# Mutating a nanobody against a Lactiplantibacillus DUF2969 protein

The starting design is a nanobody (VHH) that sits against a strand and a helix of its target, a DUF2969 domain-containing protein from Lactiplantibacillus. All structures and binding effects here are computed, not measured.

Target sequence: MARKDKAISVTLNETKVNGQPVTEVLIGKQVIGQVTQVGERFEAEMVSDNQPFAHTKSFDESLQEILSAYHLHKG

Starting nanobody: EVQLVESGGGVVQPGGSLRLSCAASGFTLSSYEMYWYRQAAGIERELIAAILRGNILVYVDSVKGRFTISRDNSENTMYLQMNSLRAEDTGLYYCARDSSGGTFGLKAENNIWGQGTLVTVSS

In silico complex, binder last:
Amino acid sequence: MARKDKAISVTLNETKVNGQPVTEVLIGKQVIGQVTQVGERFEAEMVSDNQPFAHTKSFDESLQEILSAYHLHKG
Amino acid sequence: EVQLVESGGGVVQPGGSLRLSCAASGFTLSSYEMYWYRQAAGIERELIAAILRGNILVYVDSVKGRFTISRDNSENTMYLQMNSLRAEDTGLYYCARDSSGGTFGLKAENNIWGQGTLVTVSS
């Protein structure tokens, strides 16, 4: 079994910026992006860009947008 | 009759280990995003680990490096291996199946929940 679906381990670090909750997304020790809740929606932002690139209805969708964007830039 | 049953909780000393199990019935566990939450007394239920689609394993910073989430599809069971336990890990541990993409307790009421298994870390 030389190849299986490789697990990707992600760490979430909750913090606040100007009183607003911000969740940093890390792979290993590297922050790759962040998710911010705006009302009932979520905004995804890559660490390389200081502006959101996706707006989603759930945290998980924003996380997946960050991971997808990260994978494209790495690969 | 979708059901989740947690087990493996108990009393353990600081630095100890426990392995929690979440047995699923009525659905195929690997077809859904699955979560572990915990709730300490006087605190809202908090997400601590998840298995998302694409084999993405998610951990909050407070358990990173100490807890490992996994699953055994042949047993339709998810696990949480908890090492280096601390007093602040004491609480009721729940597994949950996603129904609406809730995370960090924001829409947790929409999840399918187990009954919980109690973990007490005390000297």

Numbering is sequential along each chain, not by an antibody scheme. Residues belong to the nanobody unless marked as the target's.

Asn55, Leu57 and Tyr59 in CDR2, followed by framework Asp61, pair backbone to backbone with target Ile8, Val10 and Leu12. Ile56 rests on target Leu67 in the helix. In CDR3, Phe104 lies against target Leu12 and Phe59, and Leu106 against target Gln37 and Phe42. Glu33 in CDR1 is near target Asp60.

Each variant is made from the best design so far, called the parent.

## Arg53 to Lys, Leu57 to Gly, Gly101 to Arg

For binding to the target, these mutations are predicted to be very harmful. In the parent, Arg53 and Gly101 only graze the target, while Leu57 covers target Ala7 and pairs with the strand. Glycine removes that side chain and frees the backbone, which could weaken the pairing. The variant has no reliable pose to check this against, and the parent stays.

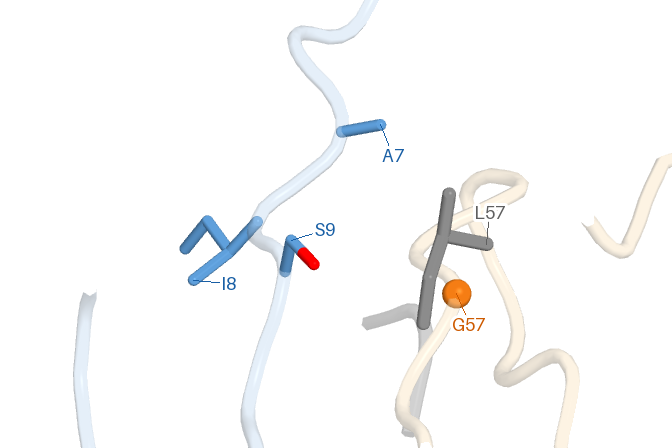
Leu57 to Gly near target Ala7, Ile8 and Ser9, with the old side chain gray, the new residue orange and target residues blue. Dashes in these pictures mark polar contacts in a single prediction; the discussion ignores those that don't recur across predictions.

## Glu33 to Ile, Leu57 to Glu, Gly101 to Ser

The predicted outcome is a loss of affinity. Isoleucine removes a negative charge near target Asp60, but glutamate adds one where Leu57 made nonpolar contact with target Ala7. That may be a poor trade, although the variant's placement is too uncertain to tell. It is dropped.

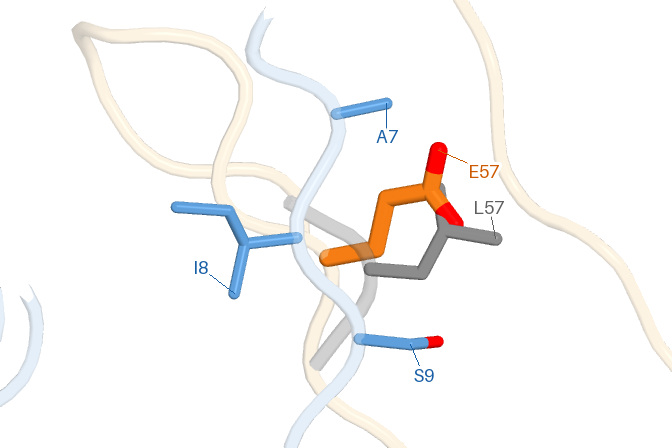
Leu57 to Glu beside target Ala7, Ile8 and Ser9.

## Ile56 to Arg, Phe104 to Tyr

This variant's modelled grip loosens sharply, so the parent stands. Both original residues meet hydrophobic surface: Ile56 at target Leu67, and Phe104 at target Leu12 and Phe59. Burying a charge or a hydroxyl there could be costly, but no dependable pose emerges to show either.

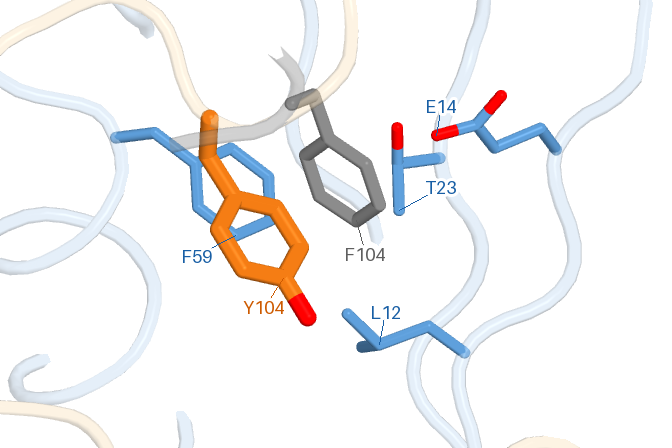
Phe104 to Tyr with target Leu12, Glu14, Thr23 and Phe59.

## Arg53 to Ser, Gly101 to Ser

With these mutations, the binder is expected to bind about as tightly. Ser53 brushes target Gln64 as arginine did, and Ser101 stays at the fringe, by target Ser58. Leu106 loses contact with target Gln37. Both mutated positions look peripheral here, and neither change is kept.

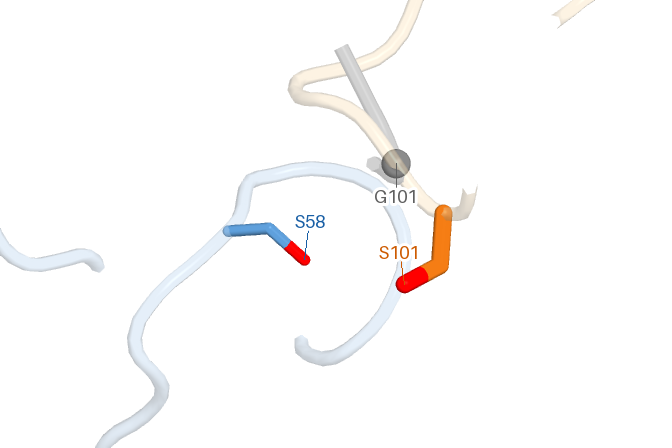
Gly101 to Ser next to target Ser58.

## Leu57 to Ile, Val58 to Met, Tyr59 to Arg

This set is predicted to harm binding, and it is discarded. In the parent, Leu57 and Tyr59 pair with the target strand while Val58 touches target Leu12. Side chains help position a backbone, so replacing three in a row may upset the pairing. The new contacts cannot be assigned with confidence.

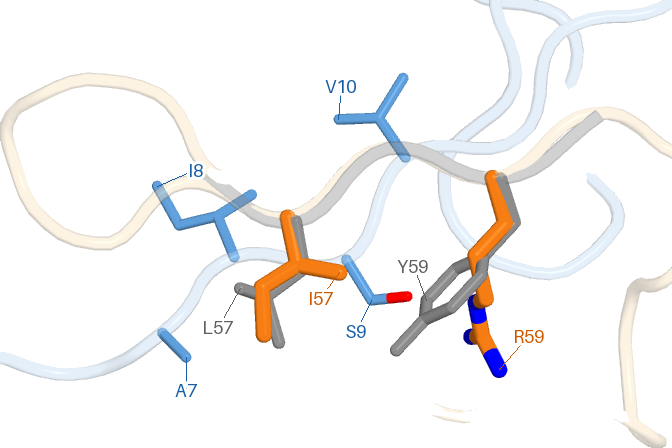
Leu57 to Ile and Tyr59 to Arg along target Ala7 to Val10.

## Phe104 to Gly, Lys107 to Tyr, Glu109 to Gly

The prediction is a large gain of affinity, and this variant becomes the parent. The ring at 104 is gone, but Tyr107 now lies against target Phe59, whereas lysine had no lasting contact. Leu106 moves from target Gln37 and Phe42 to the same phenylalanine. Backbone hydrogen bonds form from Thr103 to target Ser58 and from Leu106 to target Asp60.

Position 109 has no steady contact before or after. The glycines may let CDR3 settle into a better fit, but no single mutation can take the credit.

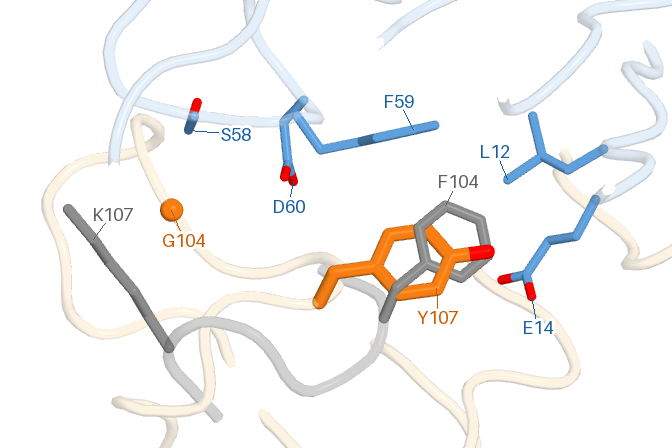
Phe104 to Gly and Lys107 to Tyr with target Leu12, Ser58, Phe59 and Asp60.

## Glu33 to Arg, Tyr107 to Arg

The computed grip loosens, and the parent is kept. Arg33 replaces a like-charge pairing with a salt bridge to target Asp60. However, Arg107 lies on target Phe42 instead of target Phe59, and Thr103 loses its bond to target Ser58. The CDR3 losses plausibly outweigh the salt bridge.

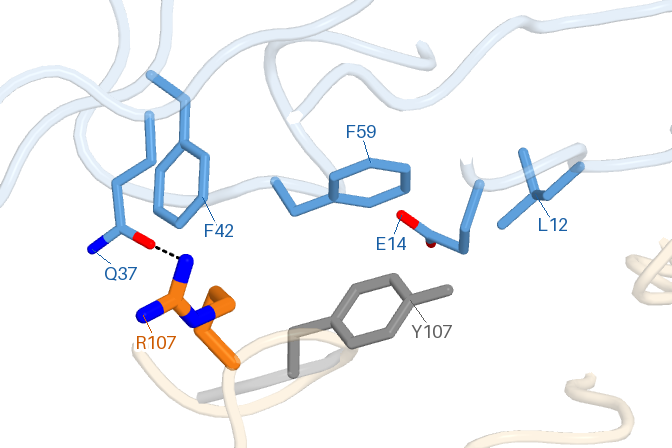
Tyr107 to Arg among target Gln37, Phe42 and Phe59.

## Asn55 to Gly, Gly101 to Ser, Leu106 to Ala

With these changes, the binder is expected to bind much less tightly, so they are dropped. Position 55 loses target Ala7 and its backbone pairing with target Ile8, and position 106 lets go of target Phe59 and Asp60. Position 101 remains unengaged. The nanobody docks differently, perhaps because separate anchors are trimmed at once.

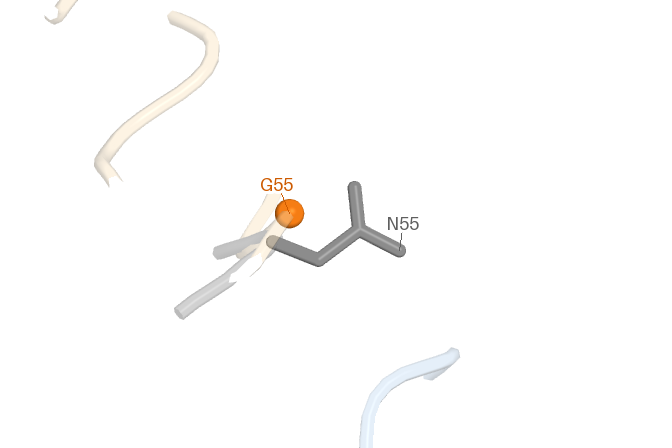
Asn55 to Gly, with no target residue near enough to draw.

## Arg53 to Ser, Leu106 to Met

For binding, this pair is predicted to be beneficial, and both mutations carry forward. Ser53 turns a glancing contact with target Gln64 into a backbone hydrogen bond. Met106 stays on target Phe59, though without leucine's contacts to target Asp60. Flexible, sulfur-bearing methionine often suits aromatic rings, but either mutation could be responsible.

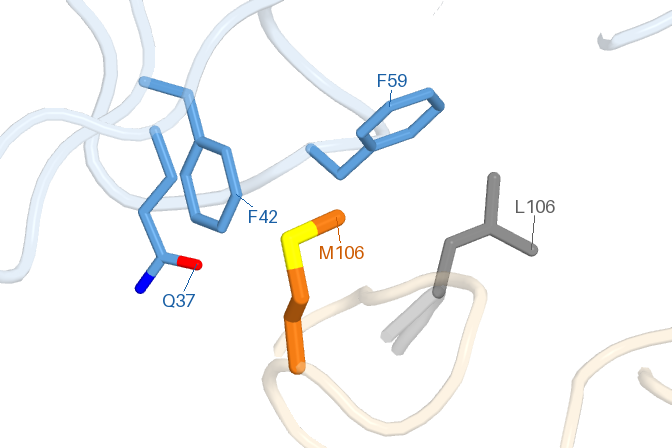
Leu106 to Met with target Gln37, Phe42 and Phe59.

## Ser100 to Gly, Met106 to Pro

The predicted outcome is a large loss of affinity, leaving the parent in place. Pro106 still touches target Phe59 and position 100 still has no stable partner, but Tyr35 in CDR1 loses its hydrogen bond to target Asp60. Proline restricts the backbone and lacks an amide hydrogen, so it may distort the loop and its surroundings.

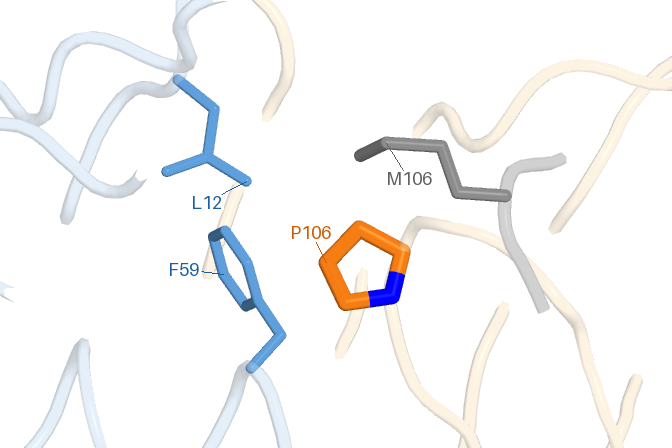
Met106 to Pro beside target Leu12 and Phe59.

## Ser100 to Pro, Met106 to Leu

The modelled grip loosens greatly, and the variant is set aside. Leucine keeps the contact with target Phe59, Pro100 stays off the target like serine, and Ser53 loses its bond to target Gln64. These contacts hardly explain so large a drop. Since an earlier parent carried Leu106, strain from proline is a reasonable suspect.

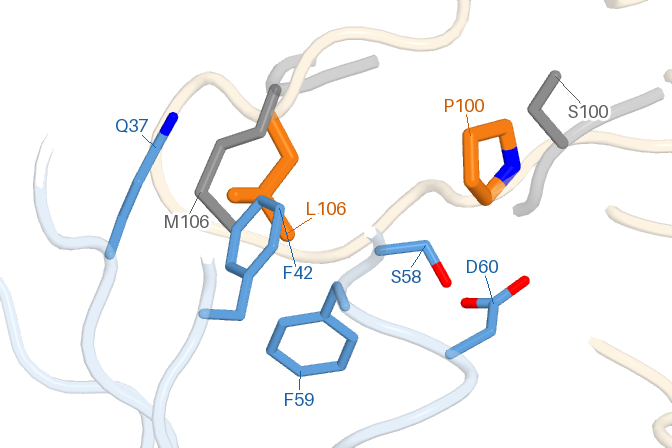
Met106 to Leu and Ser100 to Pro with target Phe42, Ser58, Phe59 and Asp60.

## Ile56 to His, Tyr59 to Ser

With this pair, the binder is expected to bind far less tightly, so the parent stays. His56 keeps target Leu67, adds target Ile8 and Val10, and hydrogen bonds to target His71. Ser59 preserves the strand pairing. Further contacts appear elsewhere, though the bond from Ser53 to target Gln64 goes.

The contacts do not account for the result. Polar histidine may be costly to bury among hydrophobic residues, and serine favors a strand less than tyrosine does.

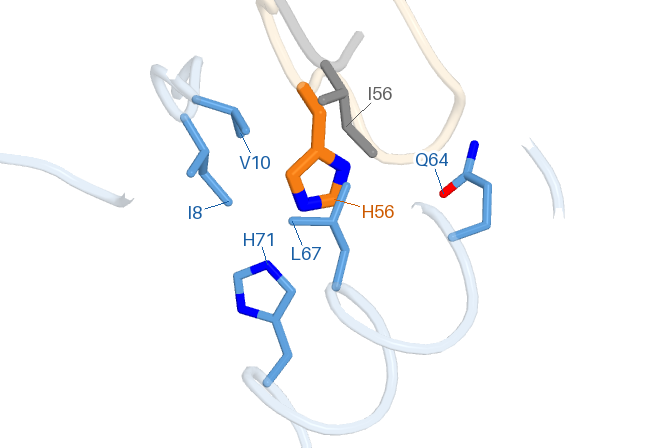
Ile56 to His among target Ile8, Val10, Leu67 and His71.

## Leu52 to Asp, Ile56 to Leu, Met106 to Asp

These mutations are computed to be very damaging to binding, and none is kept. The pose changes: position 52, which skimmed target Asp60, Leu63 and Gln64, now bonds to target His71. Leu56 trades target Leu67 for target Lys6 and Ile8, and Asp106 loses target Phe59. New carboxylates probably fit badly around an aromatic ring and the acidic target Asp60.

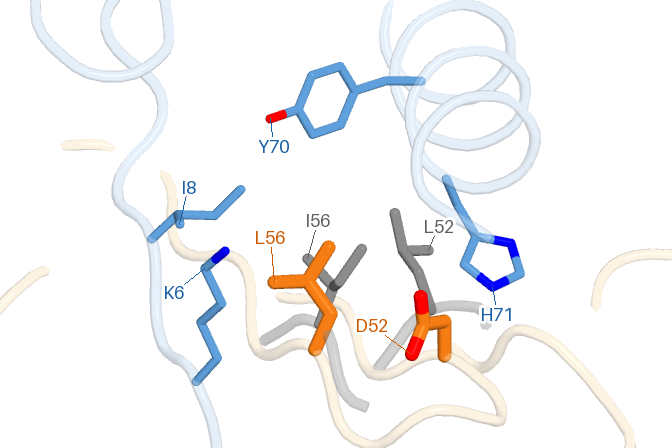
Ile56 to Leu and Leu52 to Asp with target Lys6, Ile8, Tyr70 and His71.

## Leu52 to Trp, Ser100 to Asn

The prediction is a loss of affinity, and the parent holds. Trp52 presses against target Asp60, Leu63 and Gln64, which leucine only skimmed. Position 100 remains out of steady contact, and Ser53 loses its bond to target Gln64. The indole may crowd the helix, or asparagine may alter CDR3.

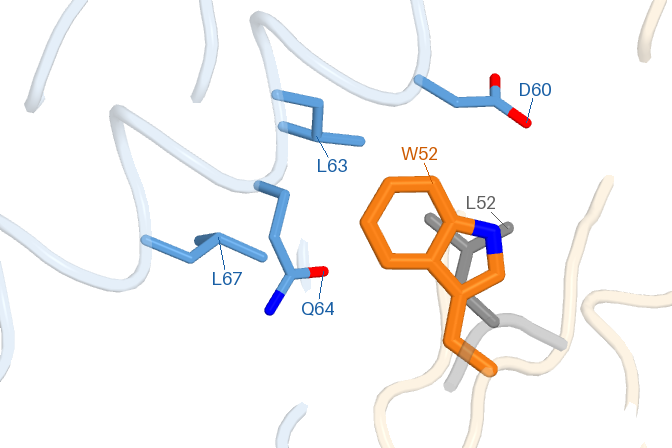
Leu52 to Trp against target Asp60, Leu63, Gln64 and Leu67.

## Glu33 to Asn, Ser100 to Gly

The predicted grip tightens, making this the new parent. Neutral Asn33 hydrogen bonds to target Asp60, which glutamate would tend to repel. Gly100 has no steady contact but could help the loop adjust, so the effects cannot be separated.

Framework Lys64 gains a hydrogen bond to target Thr11, and Tyr107 reaches target Glu14. Asp61 loses contact with target Asn13, and Ser53 loses its bond to target Gln64, which suggests that bond is dispensable.

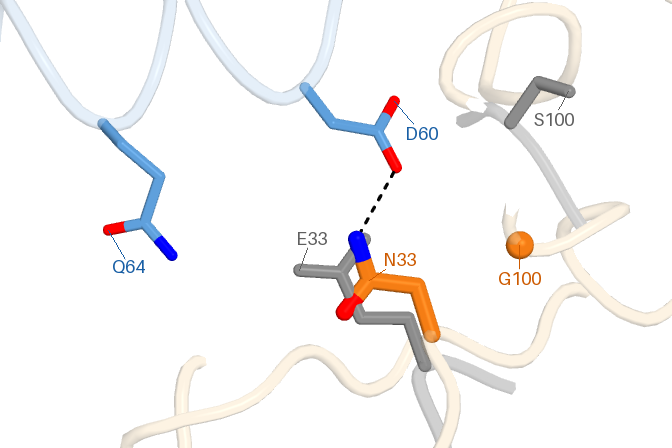
Glu33 to Asn and Ser100 to Gly with target Asp60 and Gln64.

## Asn33 to Glu, Met106 to Leu, Tyr107 to Lys

With these reversions, the binder is expected to bind much less tightly, and they are dropped. Glu33 again puts a negative charge beside target Asp60. Leu106 keeps target Phe59 and reaches target Glu14 and Thr23, but lacks the backbone bond to target Asp60 that Met106 makes in this parent. Lys107 leaves target Glu14 and Phe59 for target Gln37 and Phe42. Repulsion and lost aromatic packing may both contribute.

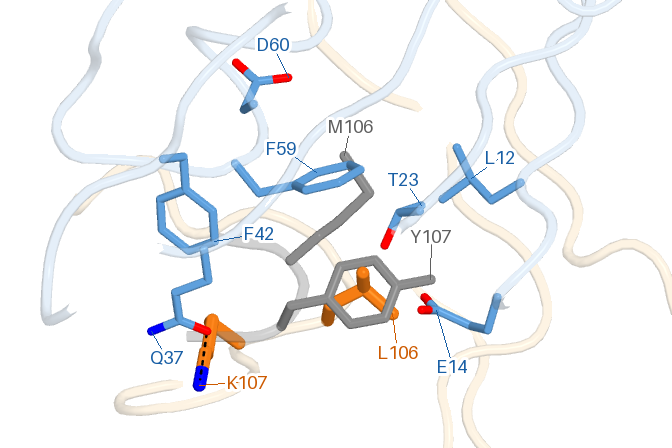
Met106 to Leu and Tyr107 to Lys with target Glu14, Gln37, Phe42, Phe59 and Asp60.

## Ser53 to Tyr, Asn55 to Asp

For binding, this pair is predicted to be essentially inconsequential, so the parent remains. Tyr53 only grazes target Gln64, as serine does. Asp55 gives up contact with target Ala7 but keeps the backbone pairing with target Ile8, which may be what matters at this position.

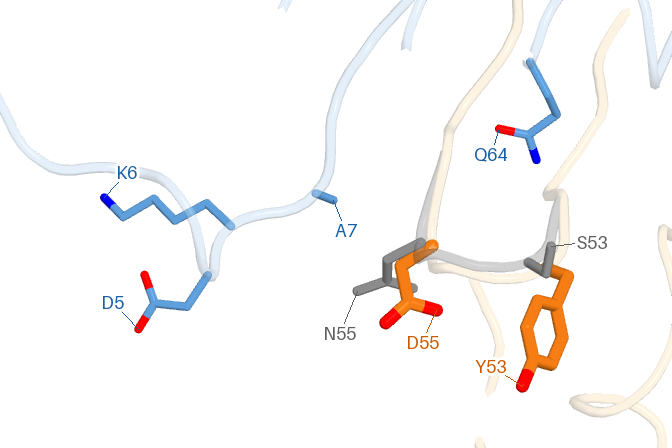
Asn55 to Asp and Ser53 to Tyr near target Asp5, Lys6, Ala7 and Gln64.

## The best design and what the target favors

The best design is the variant that introduced Glu33 to Asn and Ser100 to Gly. It also carries Arg53 to Ser, Phe104 to Gly, Leu106 to Met, Lys107 to Tyr and Glu109 to Gly. It is predicted to bind far better than the start, with a confidently modelled interface.

Final nanobody: EVQLVESGGGVVQPGGSLRLSCAASGFTLSSYNMYWYRQAAGIERELIAAILSGNILVYVDSVKGRFTISRDNSENTMYLQMNSLRAEDTGLYYCARDSGGGTGGMYAGNNIWGQGTLVTVSS

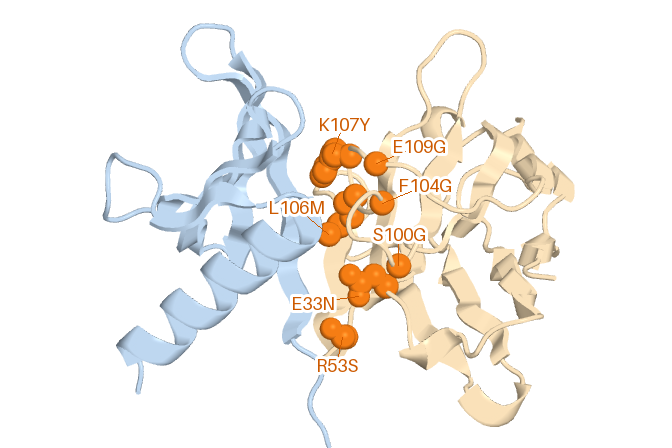
The final complex, with the target pale blue, the binder pale orange and side chains that differ from the start as orange spheres.

The predictions favor a binder that pairs its backbone with target Ile8, Val10 and Leu12 through positions 55, 57, 59 and 61. Hydrophobic side chains accompany that pairing, with Ile56 on target Leu67, Leu57 on target Ala7 and Val58 on target Leu12, while Lys64 bonds to target Thr11.

At the helix, they favor methionine at 106 and tyrosine at 107 around target Phe59, presented by a glycine-rich CDR3. Target Asp60 is best served by neutral hydrogen-bonding partners, Asn33 and Tyr35. Position 53 appears tolerant.

The predictions disfavor variants with proline at 100 or 106, a positive charge at 107, acids near target Asp60, glycine at 55 or 57, or polar replacements at 56 and 57. Each of these is inferred from combined mutations. Extra contacts or a new salt bridge are not enough to ensure tighter predicted binding, so preserve the strand pairing and the packing around target Phe59 first.